# Designing a minibinder against a fungal N-acetyltransferase domain

The target, from an N-acetyltransferase domain-containing protein of leotiomyceta fungi: MDFPLVSVALAYDQNDPLDMAKVMPLVEVLPLFGTFYHVIEVLDKRDPTSWKATGPQQVLMRNATSTRHDYEGEGLMKKLAQFLMREAKLEGYRGIQIECLHDAVTHTWCHPPQPFKGELIAEVDMETYEEEAEDGKRVRVFAPAKQRGTKVFVTL

The starting binder, 64 residues long: SQILRILVILKKDPDDVYGMIVDLDTGEVEFWTDKNRKKVKVSNGDLSENFTFDDIDKLLKEYF

The two are predicted to dock like this:
């Protein structure tokens, strides 16, 4: 496939959530994506009424990004992130909700350009995180993953 | 309705960012770029029930 794409980001309005089955072919699905989103949701200690959308154009959900391996390290993910922040602001959004699977991504979204402000909401060390299984034993639910997953909120 | 925002950077124009807003129910698409802010509307009745990278490639070929 001779795709011209080198970097891609996806987003949607929290008020109008997507049927993820329709967009799964666009997203490189890591094993345990569902587990990660569940865990990071449990670790999110915010009052839902303090941040969740109550109508359109309030909170933009940034889903996944992909950058071709041969183009990594050229700041393309950062360029997409900052473009999305500017576009969301122009469209009247007050915030962007992000889940990050790599420290470089977490850094980008935690340190946006002024006037935007990033906040680390939750984090999980996938190497060491455990849950109690049905048999009472402790299980590393993300094994063999070793990255840090995060939840970041950017105020626009 | 189900509106997907897609942002892409292309191999041949890495200094620009292409924005797309896709209505997944109708196949209507708006295009613009960071450098060219004029939005262009197209309709793609060929979109499959599942939106894929092949659909993005088709839209980009029509735009270019």

The site centred on a target strand running from Val6 to Tyr12, which paired with the binder's first strand. On one side lay a target helix bearing Lys79, Leu80, Phe83, Leu84 and Glu87; on the other were the target's Leu5, Lys22, Pro25 and Leu26.

All structures and binding outcomes here were computed, and none was checked by experiment. Each round made swaps in the best binder so far, called the template.

## The pairing strand and nearby loops

Round 1 introduced Val17 to Leu and Phe51 to Tyr, and the complex was predicted to be far weaker. The binder's Val17 had rested against target Lys79, Leu80 and Phe83, while Phe51 lay on target Leu26. Both replacements were bulkier, so crowding was plausible, but the variant had no reliable placement to inspect.

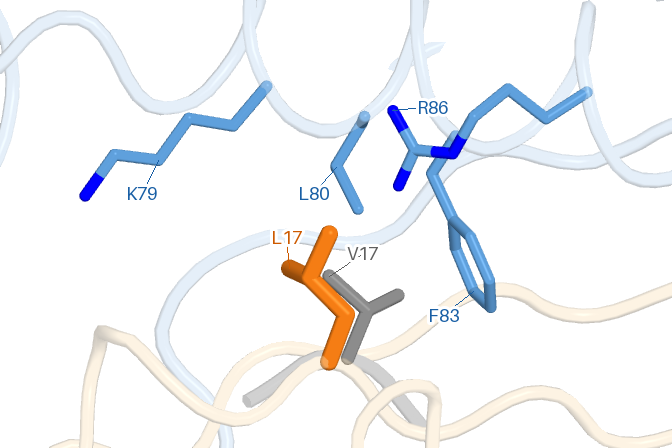
Val17 to Leu near target Lys79, Leu80 and Phe83, with the old side chain gray, the new one orange and target residues blue. Here and below, any dashes link polar atoms that lie close in one sampled model; a bond that most other predictions lack is treated as absent in the text.

In round 2, with Leu10 to Pro and Lys11 to Arg, the binder's modelled engagement was impaired. Position 10 gave up its contact with target Leu5, position 11 lost its backbone hydrogen bond to target Pro4, and the binder's Val8 and Ile9 shed contacts along the target strand. Proline lacks a backbone NH and fits poorly in strands, which may have disturbed the pairing.

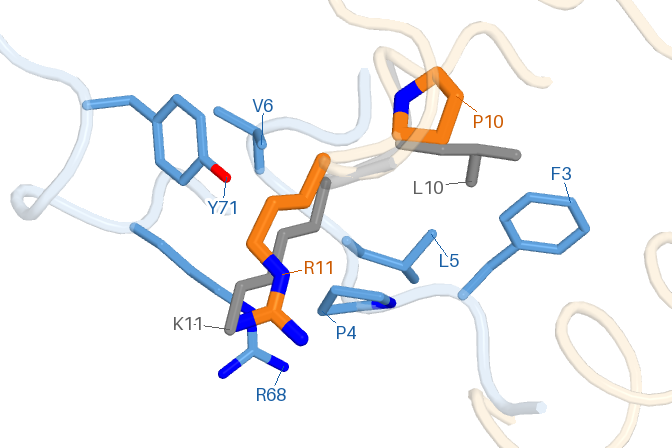
Leu10 to Pro and Lys11 to Arg beside target Pro4, Leu5 and Val6.

Round 3 tried Leu7 to Phe and Pro14 to Gly, and the predicted hold was far looser. The binder's Leu7 had sat against target Phe83 and Leu84, and Pro14 had made a backbone hydrogen bond to target Lys79. A rigid ring might have fitted badly, or glycine might have slackened the loop; the structure was too uncertain to say.

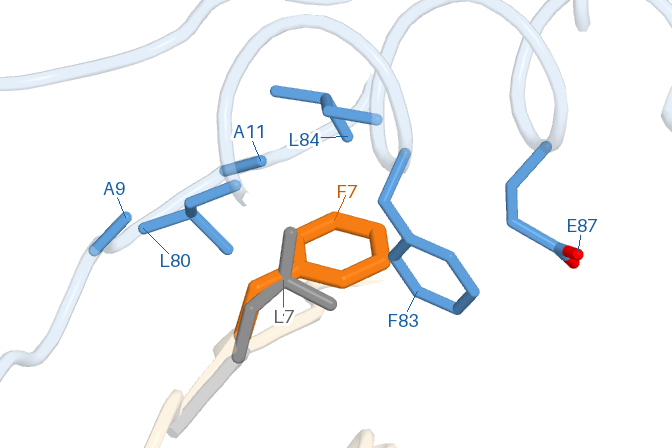
Leu7 to Phe among target Ala9, Phe83 and Leu84.

When round 4 introduced Leu7 to Ala and Pro14 to Leu, the computed complex was tighter. The binder's Ala7 kept the backbone bond to target Ala9 and still reached target Phe83 and Leu84, so a methyl group apparently sufficed. Leu14 kept the bond to target Lys79 and added a hydrophobic contact with target Tyr71. Either swap could have helped, and both entered the template.

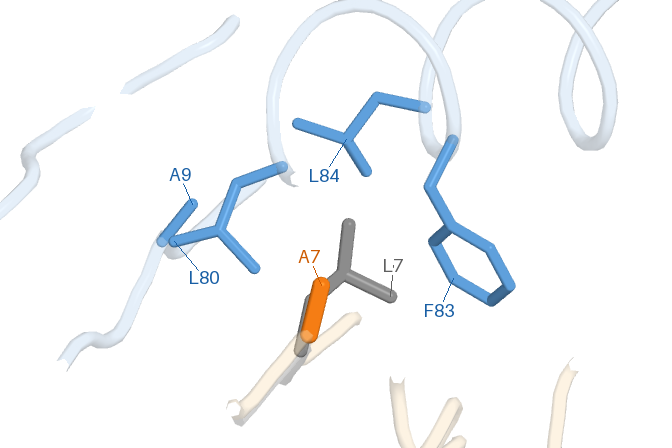
Leu7 to Ala facing target Ala9, Leu80, Phe83 and Leu84.

Round 5 combined Lys12 to Leu, Tyr18 to Phe and Phe51 to Ser, and predicted engagement was badly impaired, leaving no dependable binding arrangement. The binder's Lys12 and Tyr18 had made little contact, whereas Phe51 had covered target Leu26 and bonded to the backbone of target Lys22. Losing that ring was a natural suspect, though an unproven one.

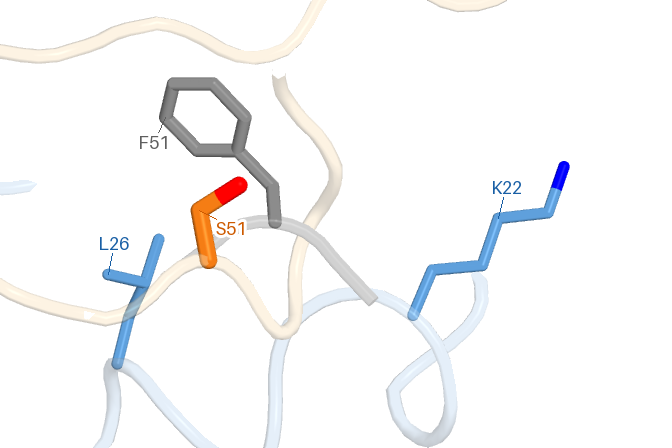
Phe51 to Ser near target Lys22 and Leu26, with the variant overlaid on the earlier design's pose.

## The binder helix and the opposite flank

Round 6 brought Ile6 to Val, Phe31 to Leu and Phe53 to Tyr, and the modelled hold tightened. The binder's Val6 still met target Leu10, and position 31 stayed off the interface. Tyr53 kept the ring's contacts with target Val8 and Leu26, reached target Phe3, and hydrogen-bonded to the Leu26 backbone. A hydroxyl finding a partner beside a greasy patch offered a likely explanation. All three swaps were carried forward.

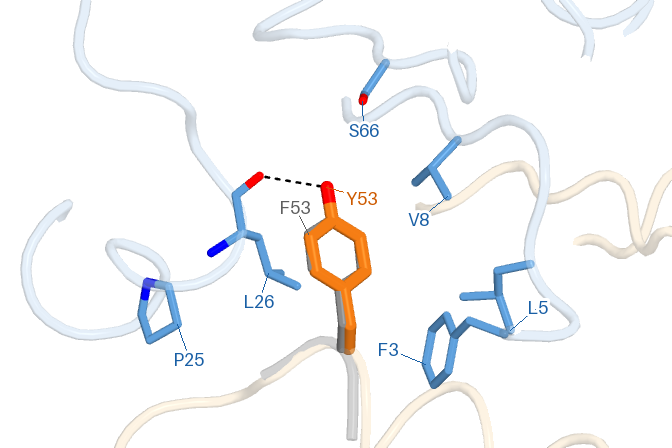
Phe53 to Tyr among target Phe3, Val8 and Leu26.

With Ile9 to Ser, Thr52 to Phe and Tyr53 to Asp in round 7, the complex was predicted to be much weaker, and its geometry was unresolved. The binder's Ile9 had bridged the target strand and target Leu76, Lys79 and Leu80, while Thr52 had touched target Pro25. Small polar groups at 9 and 53 probably suited their hydrophobic surroundings poorly.

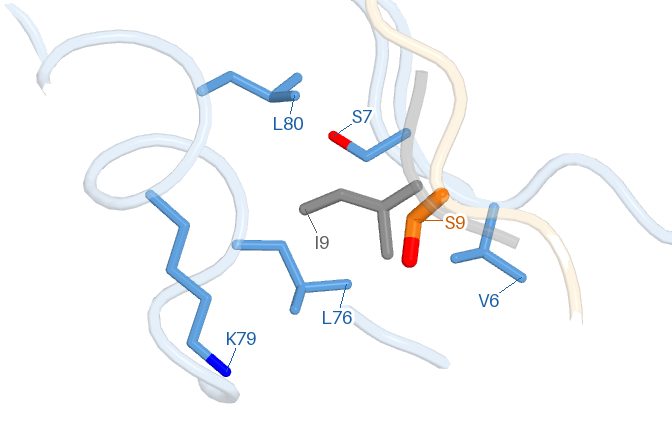
Ile9 to Ser near target Val6, Leu76 and Leu80, with the variant superposed on the earlier design's pose.

In round 8, the binder took on Ser1 to Arg, Trp32 to Tyr and Arg37 to Tyr, and its expected engagement declined. Position 1 still only grazed target Asp16. Like the tryptophan, Tyr32 touched target Phe83 and hydrogen-bonded to target Glu87. Tyr37 traded a salt bridge with Glu87 for a neutral hydrogen bond, and the binder's Arg5 lost its bond to target Tyr93. No single cause stood out.

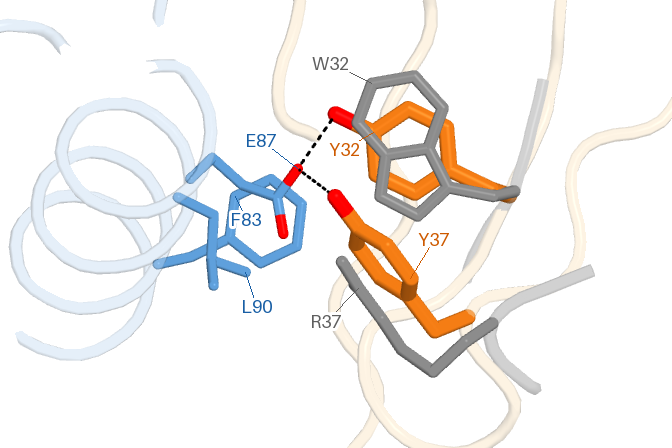
Trp32 to Tyr and Arg37 to Tyr beside target Phe83, Glu87 and Leu90.

Round 9 swapped Leu24 to Asn and Tyr53 to Leu, and the computed hold loosened. The binder's Asn24 no longer leaned on target Lys22. Leu53 still met target Phe3 and Leu26, but missed target Val8 and could not supply the hydrogen bond. This suggested that the patch rewarded tyrosine's reach and hydroxyl, although the loss at 24 could also have mattered.

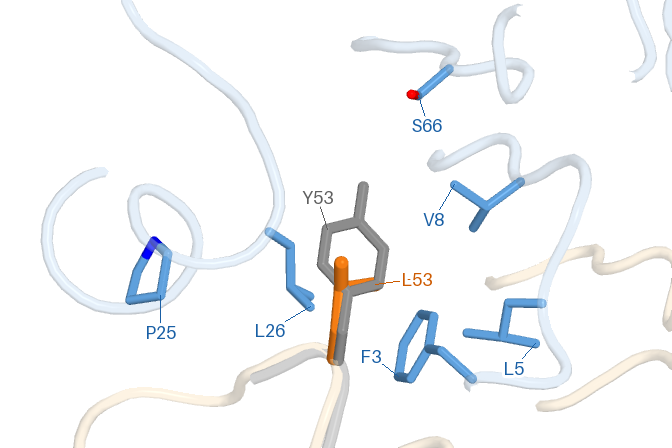
Tyr53 to Leu near target Phe3, Val8 and Leu26.

## The rim of the site

When round 10 introduced Leu4 to Trp, Gly19 to Ser and Asp57 to Ile, the predicted complex was about as tight as before, and the template stayed. The binder's Trp4 spread beyond target Leu10 and Val23 to Leu18 and Leu26, and Ser19 settled against target Phe83. However, Ile57 lost target Phe3 and Pro4, and the binder's Leu14 and Asp15 lost their polar links to target Lys79. Gains and losses may have cancelled.

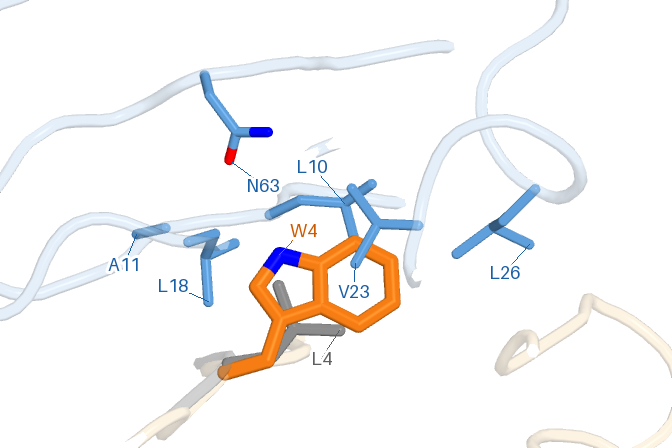
Leu4 to Trp among target Leu10, Leu18, Val23 and Leu26.

With Arg37 to Gln and Lys61 to Asn in round 11, modelled engagement was essentially preserved, and neither swap was kept. The binder's Gln37 merely brushed target Glu87, and position 61 lost its faint contact with target Pro4. The salt bridge from Arg37 therefore looked dispensable, as exposed ion pairs often are.

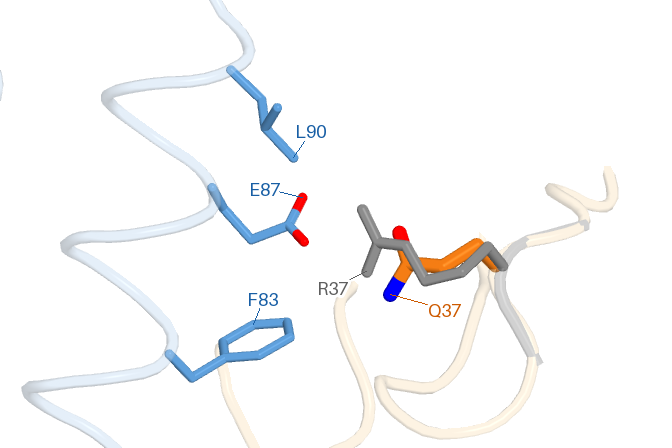
Arg37 to Gln beside target Phe83, Glu87 and Leu90.

## Against the target's Phe83 helix

Round 12 tried Ala7 to Val and Leu14 to Phe, and the predicted hold was much looser. The binder's Val7 touched target Leu80 in place of Leu84, while Phe14 kept leucine's partners. Nearby, the binder's Ile9 lost side-chain contact with target Val6 and Ser7. Branching close to the backbone may have nudged the strand, but these modest shifts hardly explained so large a drop.

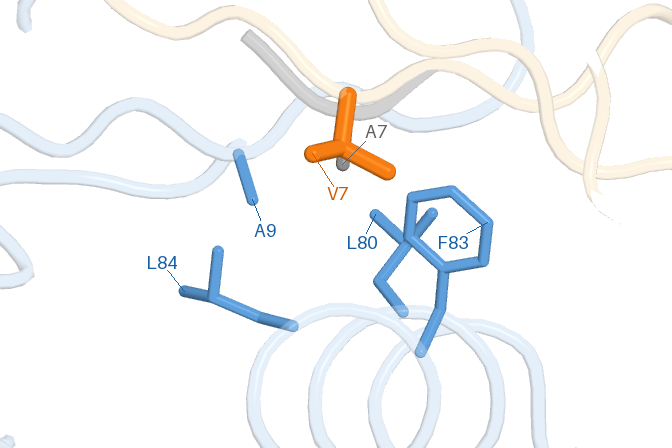
Ala7 to Val facing target Leu80, Phe83 and Leu84.

When Val6 to Leu and Ala7 to Trp arrived in round 13, the computed complex was weaker. The binder's Leu6 still met target Leu10, and Trp7 extended to target Ala11 and Glu87. Yet the binder's Trp32 lost target Phe83, and Ile9 lost side-chain contact with target Val6. The big ring seemed to gain contacts at its neighbours' expense.

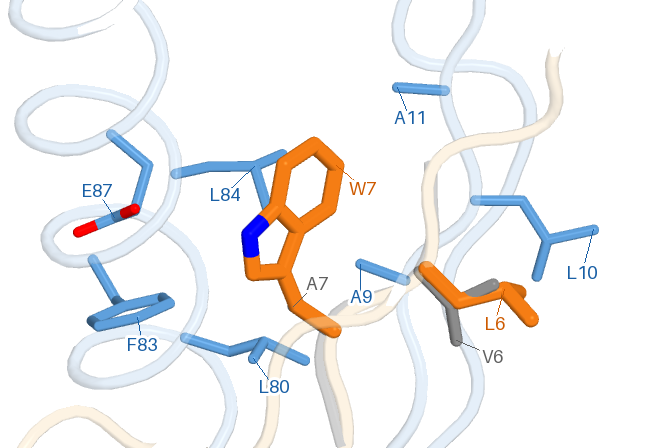
Val6 to Leu and Ala7 to Trp near target Leu10, Ala11, Phe83 and Glu87.

In round 14, the binder took on Gly19 to Ile, Trp32 to Arg and Arg37 to Ala, and predicted engagement fell sharply. The binder's Arg32 formed salt bridges with target Glu87 and Glu91 but left target Phe83, which Ile19 now touched. Ala37 made no lasting contact. Ion pairs may have been poor compensation for an aromatic cover, or isoleucine may have crowded a spot where serine had been tolerated.

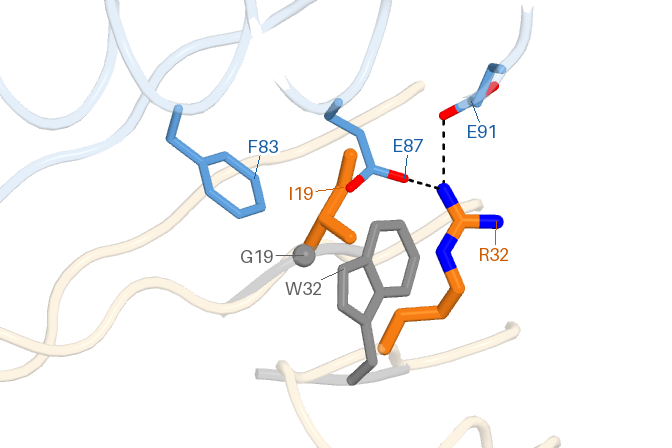
Trp32 to Arg and Gly19 to Ile beside target Phe83, Glu87 and Glu91.

## Along the strand and its edges

Round 15 made the swaps Gln2 to Met and Lys61 to Arg, and the modelled hold was neither clearly tighter nor looser. The binder's Met2 gave up hydrogen bonds to the backbone of target Pro17 and Asp19 but gained contact with target Lys22, apparently an even trade. Arg61 stayed clear of the target. The template was unchanged.

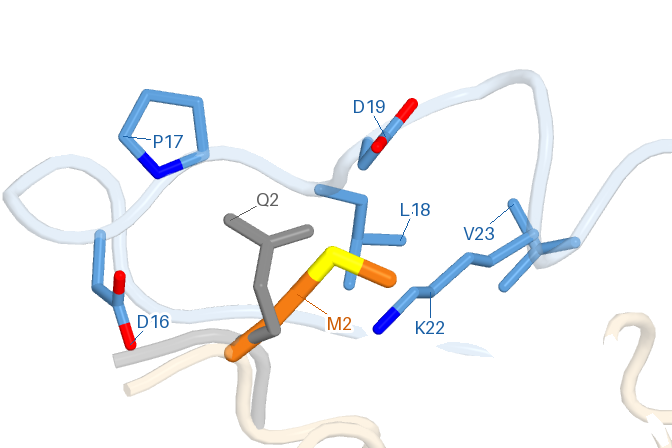
Gln2 to Met near target Pro17, Leu18, Asp19 and Lys22.

When round 16 introduced Ala7 to Trp and Tyr53 to Phe, the complex was predicted to be weaker. As in round 13, the binder's Trp32 parted from target Phe83 and Ile9 lost side-chain contact with target Val6, pointing to Trp7 as the disturbance. Phe53 also forfeited target Phe3 and the hydrogen bond to target Leu26, so both swaps may have contributed.

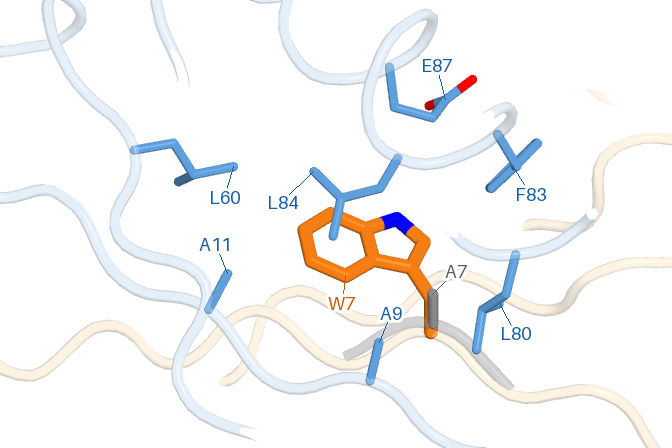
Ala7 to Trp among target Ala11, Phe83 and Leu84.

With Leu10 to Arg and Asn50 to Gly in round 17, expected engagement was enhanced. The binder's Arg10 still lay against target Leu5, presumably through its hydrocarbon stem. Gly50 let go of target Pro25, while the binder's Leu24 gained a backbone hydrogen bond to target Lys22. Glycine may have let the loop settle, but other contacts were lost and the cause remained unclear. Both swaps joined the template.

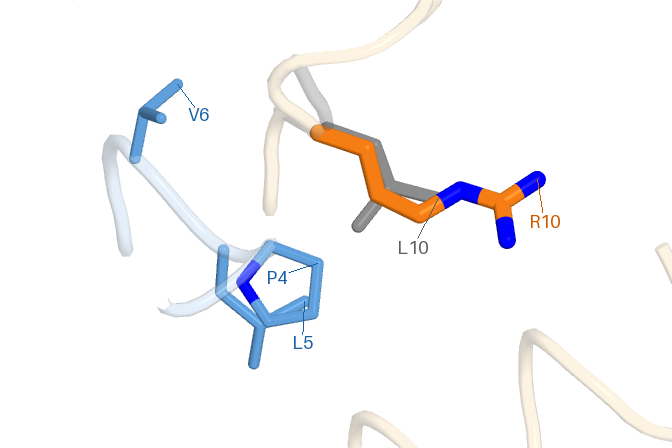
Leu10 to Arg beside target Pro4, Leu5 and Val6.

Round 18 tried Leu4 to Ile, Arg10 to Met and Arg37 to Phe, and the predicted hold loosened. The binder's Ile4 added target Leu18 and Met10 kept target Leu5, but Phe37 lost touch with target Glu87. The binder's Asp57 also left target Leu5, and its Lys11 came near the like charge of target Arg68. Since round 11 had tolerated losing the salt bridge, that loss alone seemed an unlikely explanation.

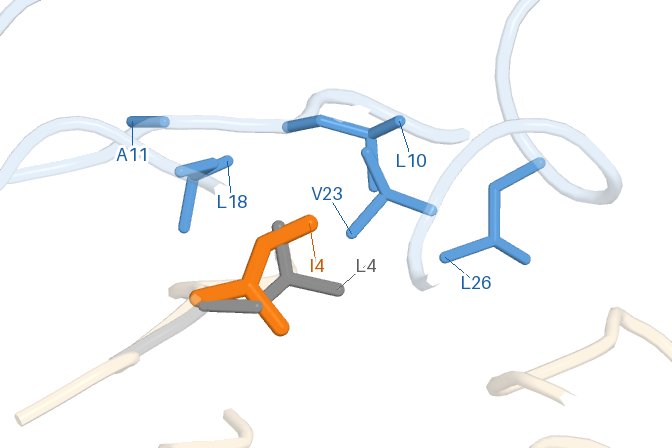
Leu4 to Ile among target Leu10, Leu18 and Val23.

## What this target wants

The best design came from round 17, with a confidently modelled interface and far better predicted binding than the start. It carried Leu7 to Ala, Pro14 to Leu, Ile6 to Val, Phe31 to Leu, Phe53 to Tyr, Leu10 to Arg and Asn50 to Gly.

Its sequence: SQILRVAVIRKKDLDDVYGMIVDLDTGEVELWTDKNRKKVKVSNGDLSEGFTYDDIDKLLKEYF

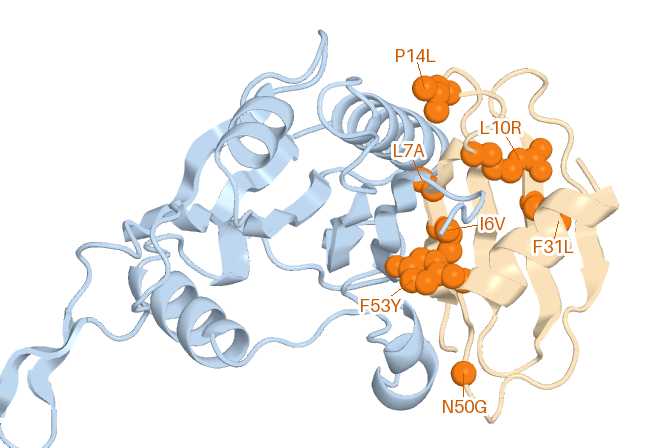
The whole final complex, with the target pale blue, the binder pale orange and side chains that differ from the start as orange spheres.

Because swaps always came in groups, the preferences at single positions were inferences. The predictions favoured a binder strand paired with the target's through backbone bonds at positions 5, 7, 9 and 11. Along it, they favoured a small alanine at 7 against target Phe83 and Leu84, a hydrophobic isoleucine at 9 against target Leu76 and Leu80, and arginine at 10 over target Leu5.

Around that strand, the favoured binder had leucine at 14 by target Tyr71, tryptophan at 32 on target Phe83, and phenylalanine at 51 on target Leu26. Tyrosine at 53 offered both a ring for the hydrophobic patch and a hydroxyl for the target backbone. Binder positions 2 and 61 looked forgiving, and 37 tolerated glutamine.

The predictions argued against designs with proline in the pairing strand, valine or aromatics at 7, small polar residues at 9, 51 or 53, or arginine in place of the ring at 32. Extra bulk and new salt bridges did not reliably improve modelled binding, especially when neighbouring contacts were lost in exchange.